The starting design is an 83-residue minibinder that lies against a helical face of a TIGR02444 family protein from Pelagibacterium lacus.

Target sequence: MAMTLWDFALDVYRRPGVSQACLGLQDSAGVDVNVTLYILWRIAVRADQVGPADVEEADAAIAEWRARIVEPLRALRRGLKTGPSPAPNAETATLRGRIQAAEIDAEHIELDTLESLAPPASSGSLPQDEMKSEARKGLELVVRFYAGGALPDTVIGPIATLTEAL

Starting binder: GGRLFESTAKKLGLNAKERRLLGAYIQVLLENDFDENEIEKSLEEARRKAKELVGDDKFDEFFDKYRDDLKQALHVVIAINDR

Computed backbone of the complex, before any changes:
């Protein structure tokens, strides 16, 4: 059975350095982590050809959901760690956990939406060195999309980490 | 995470009792702050807190059987919490 995008995301996040690399891309270049995972899945699992238009289509499909659902939930969850009064206490920690559960559900919906954009899967696979080369190119496309065409030096390490983890 | 719970339970083919144990574990993951840099310590703390929550001496058997998948879920929750 073909691995879903959600299952791929769960599987790669446990690999050494992946979560930090994704956070590094997000913080240094404004990269959307789910679009990143989608592009990697297209290449590593699907053996798809990926170009700049694929990144643009992916972002367009989930940008409003991200802005109006995911980001507000994240802001609420993050804010509850330090206040406002009566937070933080045991009861508000429980509430924060429920908000994080909703945020994770919203992330899952986002990944399912991205998966639905993928063309029918090919029956082939890429040799690993070719797959890693294509993954690096795909990551650069994602960074350039979110960073206005730039490829800042700060993304070099995170990109290497992600390609090695595949 | 209802979706994290359901996807994990489905992947592992959990029976009704095991689903209740998984639910307690995921609740612990969501209600606490764990540290990616201390993943093994975090995993053992999550085990301890979940066992205390369920009050079931069979929890350790469940945990040992599915340790890798429970650790995978911990990584995901930490990653989202860090974002």
């Amino acid at each position: 059975m073909a691995m879903t995008l959600w299952d791929f995301a769960l599987d790669v996040y446990r690999r050494p350095g992946v979560s930090q690399a994704c956070l590094g891309l997000q913080d240094s270049a404004g990269v959307d982590v789910n679009v990143t995972l989608y592009i990697l899945w297209r290449i590593a699992v699907r053996a798809d050809q990926v170009g700049p238009a694929d990144v643009e289509e992916a972002d367009a499909a989930i940008a409003e959901w991200r802005a109006r659902i995911v980001e507000p939930l994240r802001a609420l969850r993050r804010g509850l760690k330090t206040g406002p009064s009566p937070a933080p206490n045991a009861e508000t920690a429980t509430l924060r956990g429920r908000i994080q559960a909703a945020e994770i559900d919203a992330e899952h919906i986002e990944l399912d939406t991205l998966e639905s954009l993928a063309p029918p899967a090919s029956s082939g696979s890429l040799p690993q060195d070719e797959m890693k080369s294509e993954a690096r190119k795909g990551l650069e496309l994602v960074v350039r999309f979110y960073a206005g065409g730039a490829l800042p030096d700060t993304v070099i390490g995170p990109i290497a980490t992600l390609t090695e983890a595949l | 995470g209802g979706r994290l719970f359901e996807s994990t339970a489905k992947k592992l083919g959990l029976n009704a009792k095991e689903r209740r144990l998984l639910g307690a574990y995921i609740q612990v993951l969501l209600e606490n702050d764990f540290d990616e840099n201390e993943i093994e310590k975090s995993l053992e703390e999550a085990r301890r807190k979940a066992k205390e929550l369920v009050g079931d001496d069979k929890f350790d058997e469940f945990f040992d059987k599915y340790r890798d998948d429970l650790k995978q879920a911990l990584h995901v929750v930490i990653a989202i919490n860090d974002r």

The binder's fourth helix runs along target L10, Y13, R14 and I104, ending with R83 in a salt bridge to target E107. Its first helix reaches target W6 and D105, L30 in its second rests on target G97, Q100 and A101, and D33 in the following loop pairs with target K81 and R96. All structures and changes in binding here are computed, not measured. Each mutant is built on the baseline, the best design up to that point.

L30P/E36N ranks far lower than the start. Binder P30 loses leucine's contact with target A101, and proline may also distort the second helix, which would fit binder E31 leaving target T94. Position 36 only grazes the target before and after.

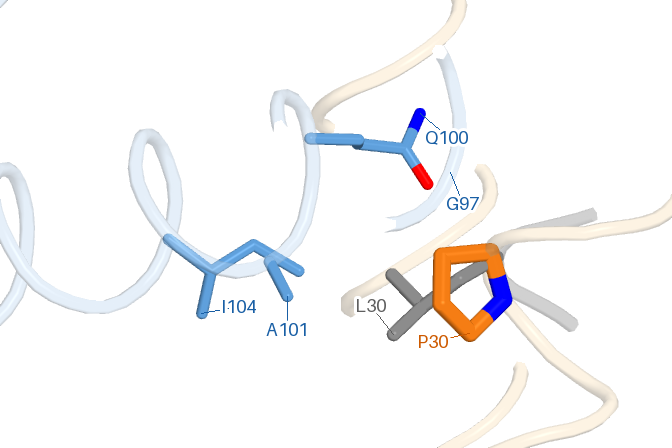
L30P beside target G97, Q100, A101 and I104, with the old side chain gray, the new one orange and target residues blue. Dashes in these pictures mark polar contacts in a single prediction; some don't hold up in repeat predictions, and the text doesn't count them.

A46I/D82N ranks higher and becomes the baseline. Binder position 46, in the third helix, makes no steady target contact with either residue. N82 removes a charge near the end of the fourth helix but only brushes target Q20, L23 and R78. Binder H75 and V76 now reach target Y13, though the contacts offer no clear explanation for the gain.

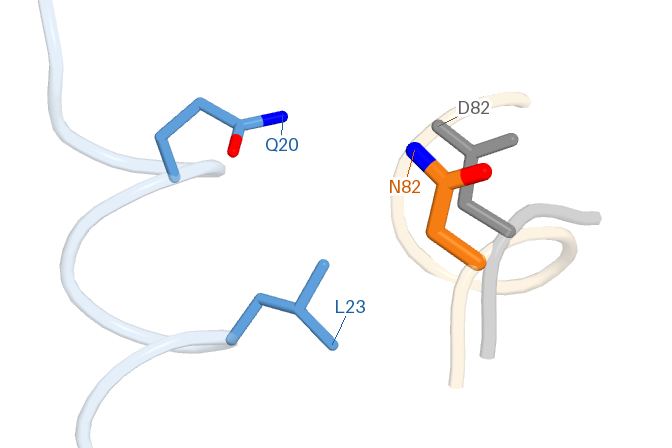
D82N with target Q20 and L23.

With E31Q/R83A, computed binding goes down sharply. Binder R83 had hydrogen-bonded to target Y13 and N34, lain against V33 and R74, and paired with E107. Alanine keeps only the backbone bond to target R78. That loss is the likelier cause, although binder Q31 also loosens from target T94.

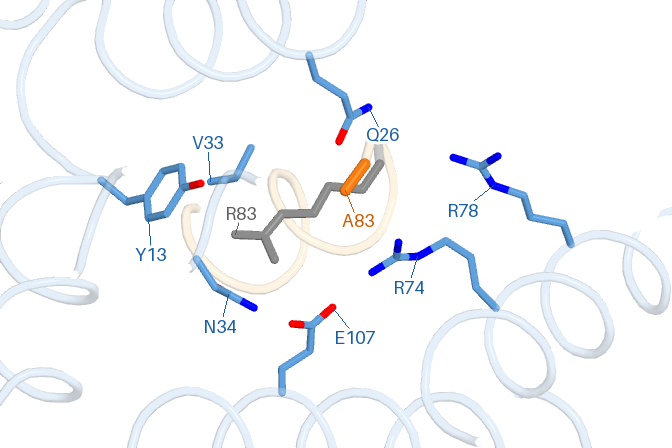
R83A among target Y13, V33, N34, R74, R78 and E107.

L30F/E36S also ranks much lower. Binder F30 extends to target I104, but a rigid ring may sit poorly against this helix. Meanwhile, the short S36 gives up the hydrogen bond that binder E36 makes to target Q20 in this baseline, so either mutation could be responsible.

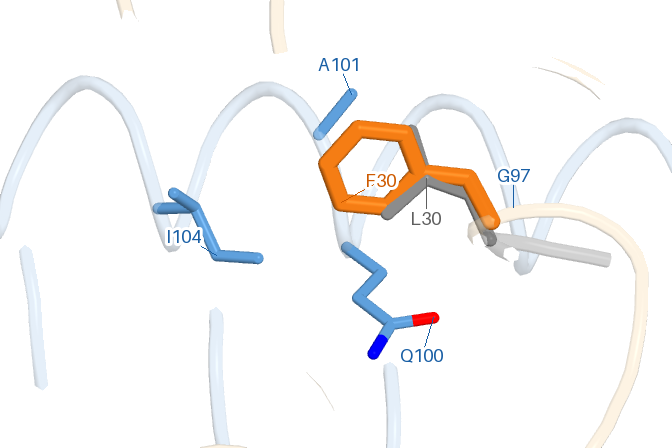
L30F next to target G97, Q100, A101 and I104.

L29A/K71E raises computed binding, and both mutations are kept. Binder K71, in the fourth helix, had no steady partner, whereas glutamate forms a salt bridge with target R14. Offering that arginine an opposite charge plausibly helps. The accompanying A29 loses only a glancing contact with target Q100, and its share is unknown.

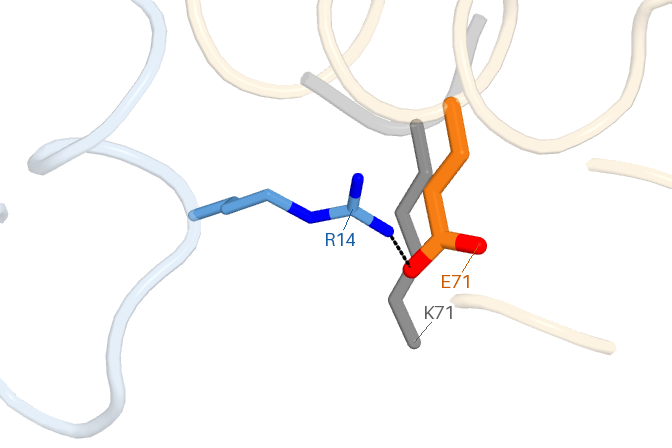
K71E and target R14.

D33Q/H75D falls far below the new baseline. Binder Q33 replaces the salt bridge to target K81 with a neutral hydrogen bond, while D75 adds a salt bridge to target R14. The charge at 33 may matter more than another acid near R14, or aspartate, a poor helix former, may carry its own cost.

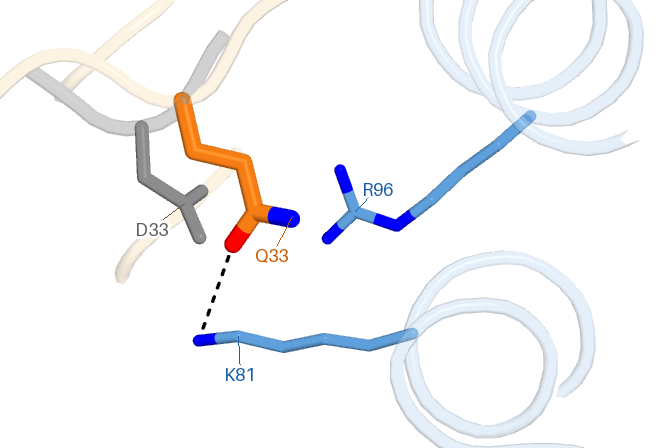
D33Q with target K81 and R96.

For E71K/I80Y, computed binding goes down. Restoring binder K71 removes the salt bridge to target R14. Y80 keeps isoleucine's backbone bond to target R77 and its contacts with I104 and E107, but leaves E103. The result is consistent with a preference for acid at 71, though tyrosine's bulk may contribute.

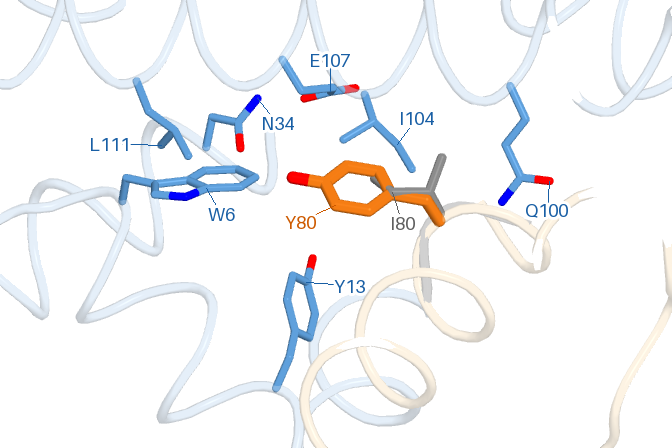
I80Y near target Y13, Q100, I104 and E107.

Q72H/I80M ranks lower. Binder H72 adds a hydrogen bond to the backbone of target L10 and leans on R14, but binder E71 loses its pairing with that arginine. The flexible M80, like tyrosine, no longer touches target E103. Either loss could outweigh the added contacts.

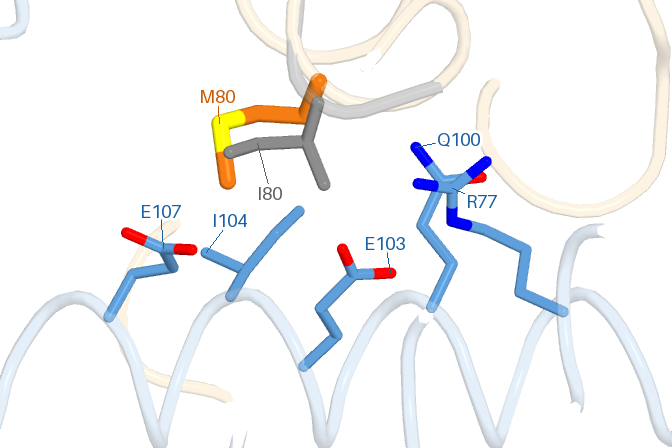
I80M beside target R77, Q100, E103, I104 and E107.

L30R/Q72E ranks far lower, and the prediction cannot place the binder with confidence. There are thus no reliable new contacts to read. Both mutations put a charge where the binder had packed closely, position 30 on target G97, Q100 and A101 and position 72 on target L10, which may be unfavorable.

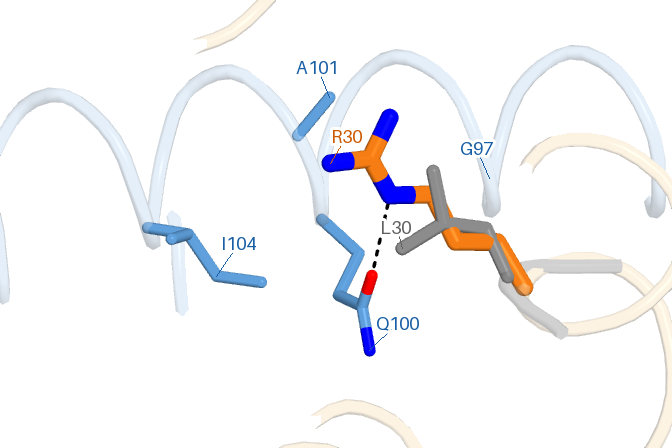
L30R with target G97, Q100, A101 and I104.

R3E/R83E brings a steep drop in computed binding. Binder E3 loses arginine's salt bridge to target D112 and its contact with I109. At the other end of the binder, E83 gains a salt bridge to target R74 but sits close to the acidic E103 and E107. Repulsion there probably outweighs the new pairing, though the two charge reversals cannot be separated.

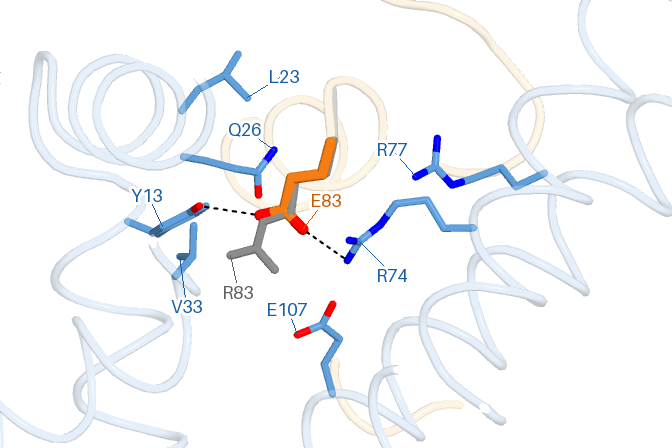
R83E among target Y13, V33, R74, R77 and E107.

L30S/D68K lands well below the baseline, a large drop. Binder S30 hydrogen-bonds to target Q100 but gives up leucine's nonpolar packing. K68 replaces an acid near target R14 with a base, and the salt bridge from binder E71 disappears. Both changes plausibly hurt.

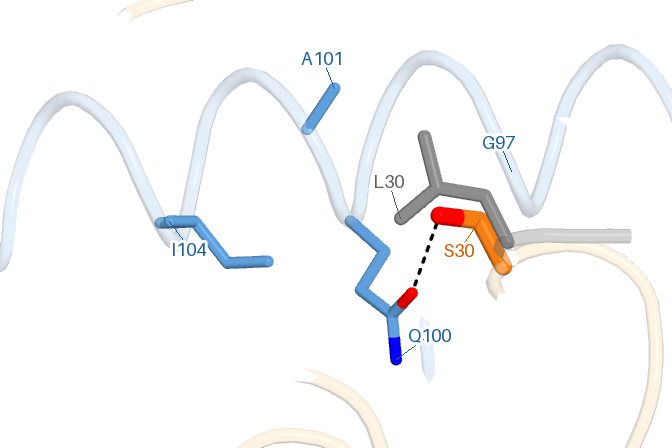
L30S facing target G97, Q100, A101 and I104.

L4I/E36H ranks much lower too. Binder I4, in the first helix, settles against target W6 and I104, which leucine only skimmed, and H36 comes to rest on target Q20. These closer contacts do not explain the decline.

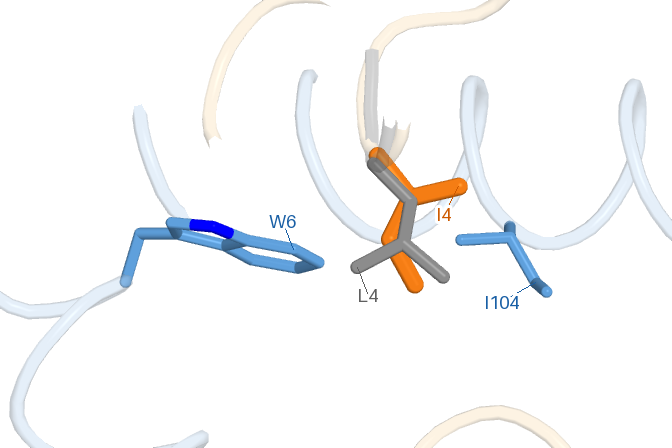
L4I with target W6 and I104.

With V76F/I80T, computed binding goes up, and this mutant becomes the baseline. Binder V76 touched only target L10, while phenylalanine spans W6, L10, Y13 and I104, a hydrophobic patch well suited to an aromatic ring. One helical turn along, the smaller T80 leaves target E103 and E107, stays on I104 and gains a hydrogen bond to Q100. The pair may work together, with threonine making room for the ring. The gain comes despite binder R3 losing its salt bridge to target D112.

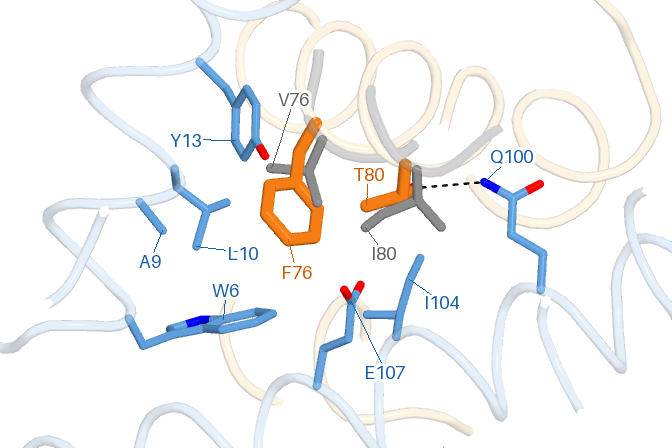
V76F and I80T with target W6, L10, Y13, Q100, I104 and E107.

F76M/A79I ranks lower. Binder M76 still covers target W6, L10 and Y13 but misses I104, and binder T80 loses its bond to target Q100. I79 reaches beyond target Y13 to S19 and L23. That added surface apparently cannot replace the ring, or the bulkier isoleucine itself shifts the helix.

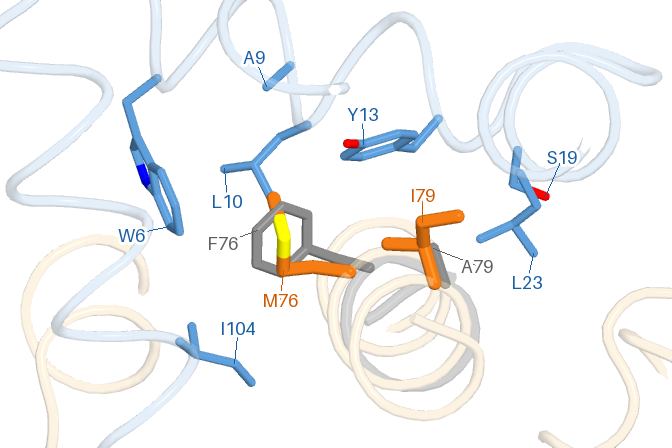
F76M and A79I near target W6, L10, Y13, S19, L23 and I104.

Computed binding also goes down for F76V/N81Q. Binder V76 is back to touching target L10 alone, and the bond between binder T80 and target Q100 is lost again. The longer Q81 trades a hydrogen bond to target R96 for contact with Q100. Both replacements of F76 point toward a preference for the ring, though neither was tried alone.

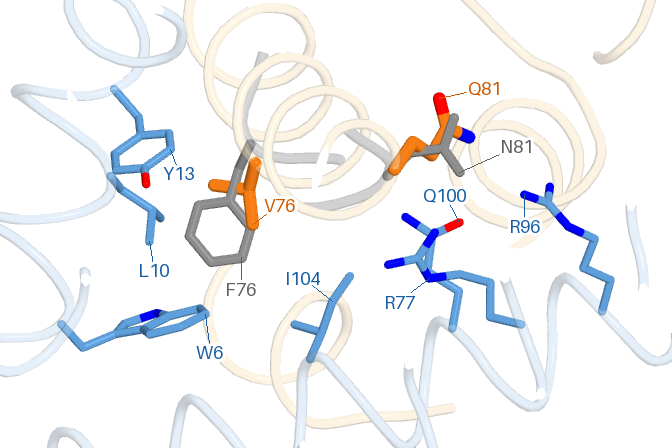
F76V and N81Q with target W6, L10, Y13, R77, R96, Q100 and I104.

D33Y/Q72R ranks far lower. Binder R72 gains salt bridges to target D7 and D11, but also lies against the positively charged R14. Y33 contacts target K81 and hydrogen-bonds to R96, yet cannot keep the salt bridge to K81. As with glutamine at 33, losing the acid is a plausible cause.

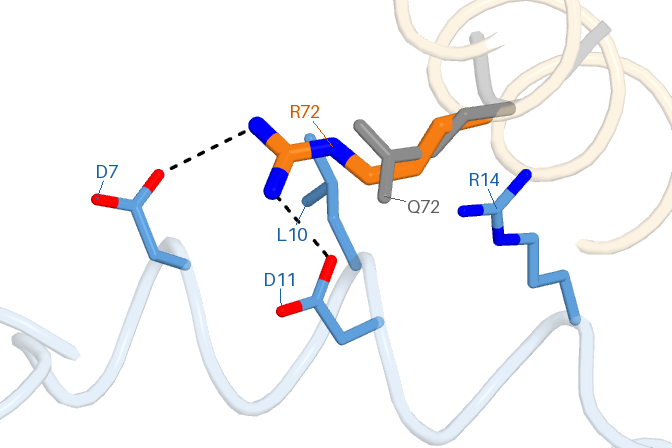
Q72R beside target D7, L10, D11 and R14.

The best design overall is the V76F/I80T mutant, which carries L29A/A46I/K71E/V76F/I80T/D82N relative to the start. It ranks far higher than the starting design, and its interface is predicted with confidence.

Final binder: GGRLFESTAKKLGLNAKERRLLGAYIQVALENDFDENEIEKSLEEIRRKAKELVGDDKFDEFFDKYRDDLEQALHFVIATNNR

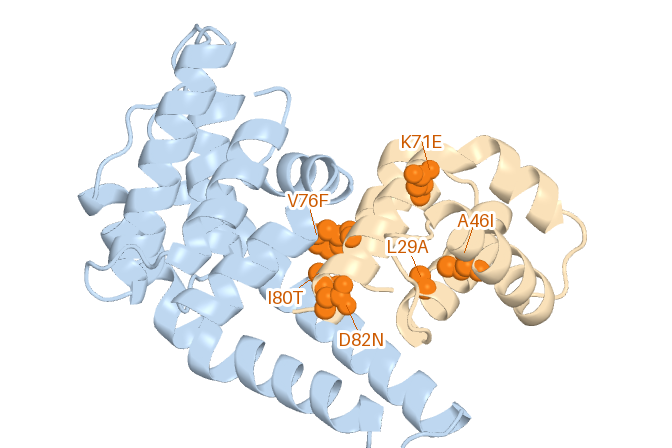
The whole final complex, with the target pale blue, the binder pale orange and side chains that differ from the start as orange spheres.

The predictions favor a binder whose fourth helix carries the interface, with phenylalanine at 76 covering target W6, L10, Y13 and I104, and a small polar threonine at 80 bonding to target Q100. They favor acids facing the target's bases, with binder D68 and E71 at R14 and binder D33 at K81. Arginine suits binder position 83, where it reaches target Y13 and E107, and leucine suits position 30, against target G97 and Q100. In the best design, binder R3, S7, E31 and N81 add hydrogen bonds to target H108, W6, T94 and R96, respectively.

Because mutations came in pairs, these preferences are inferences. The predictions argue against replacing binder L30, removing the acid at 33, shortening R83 or reversing its charge, and putting bases near target R14. Every mutant that changed binder E36 or Q72 also ranked lower, so those are best left in place. Extra contacts alone often failed to raise computed binding, particularly when an existing salt bridge was lost.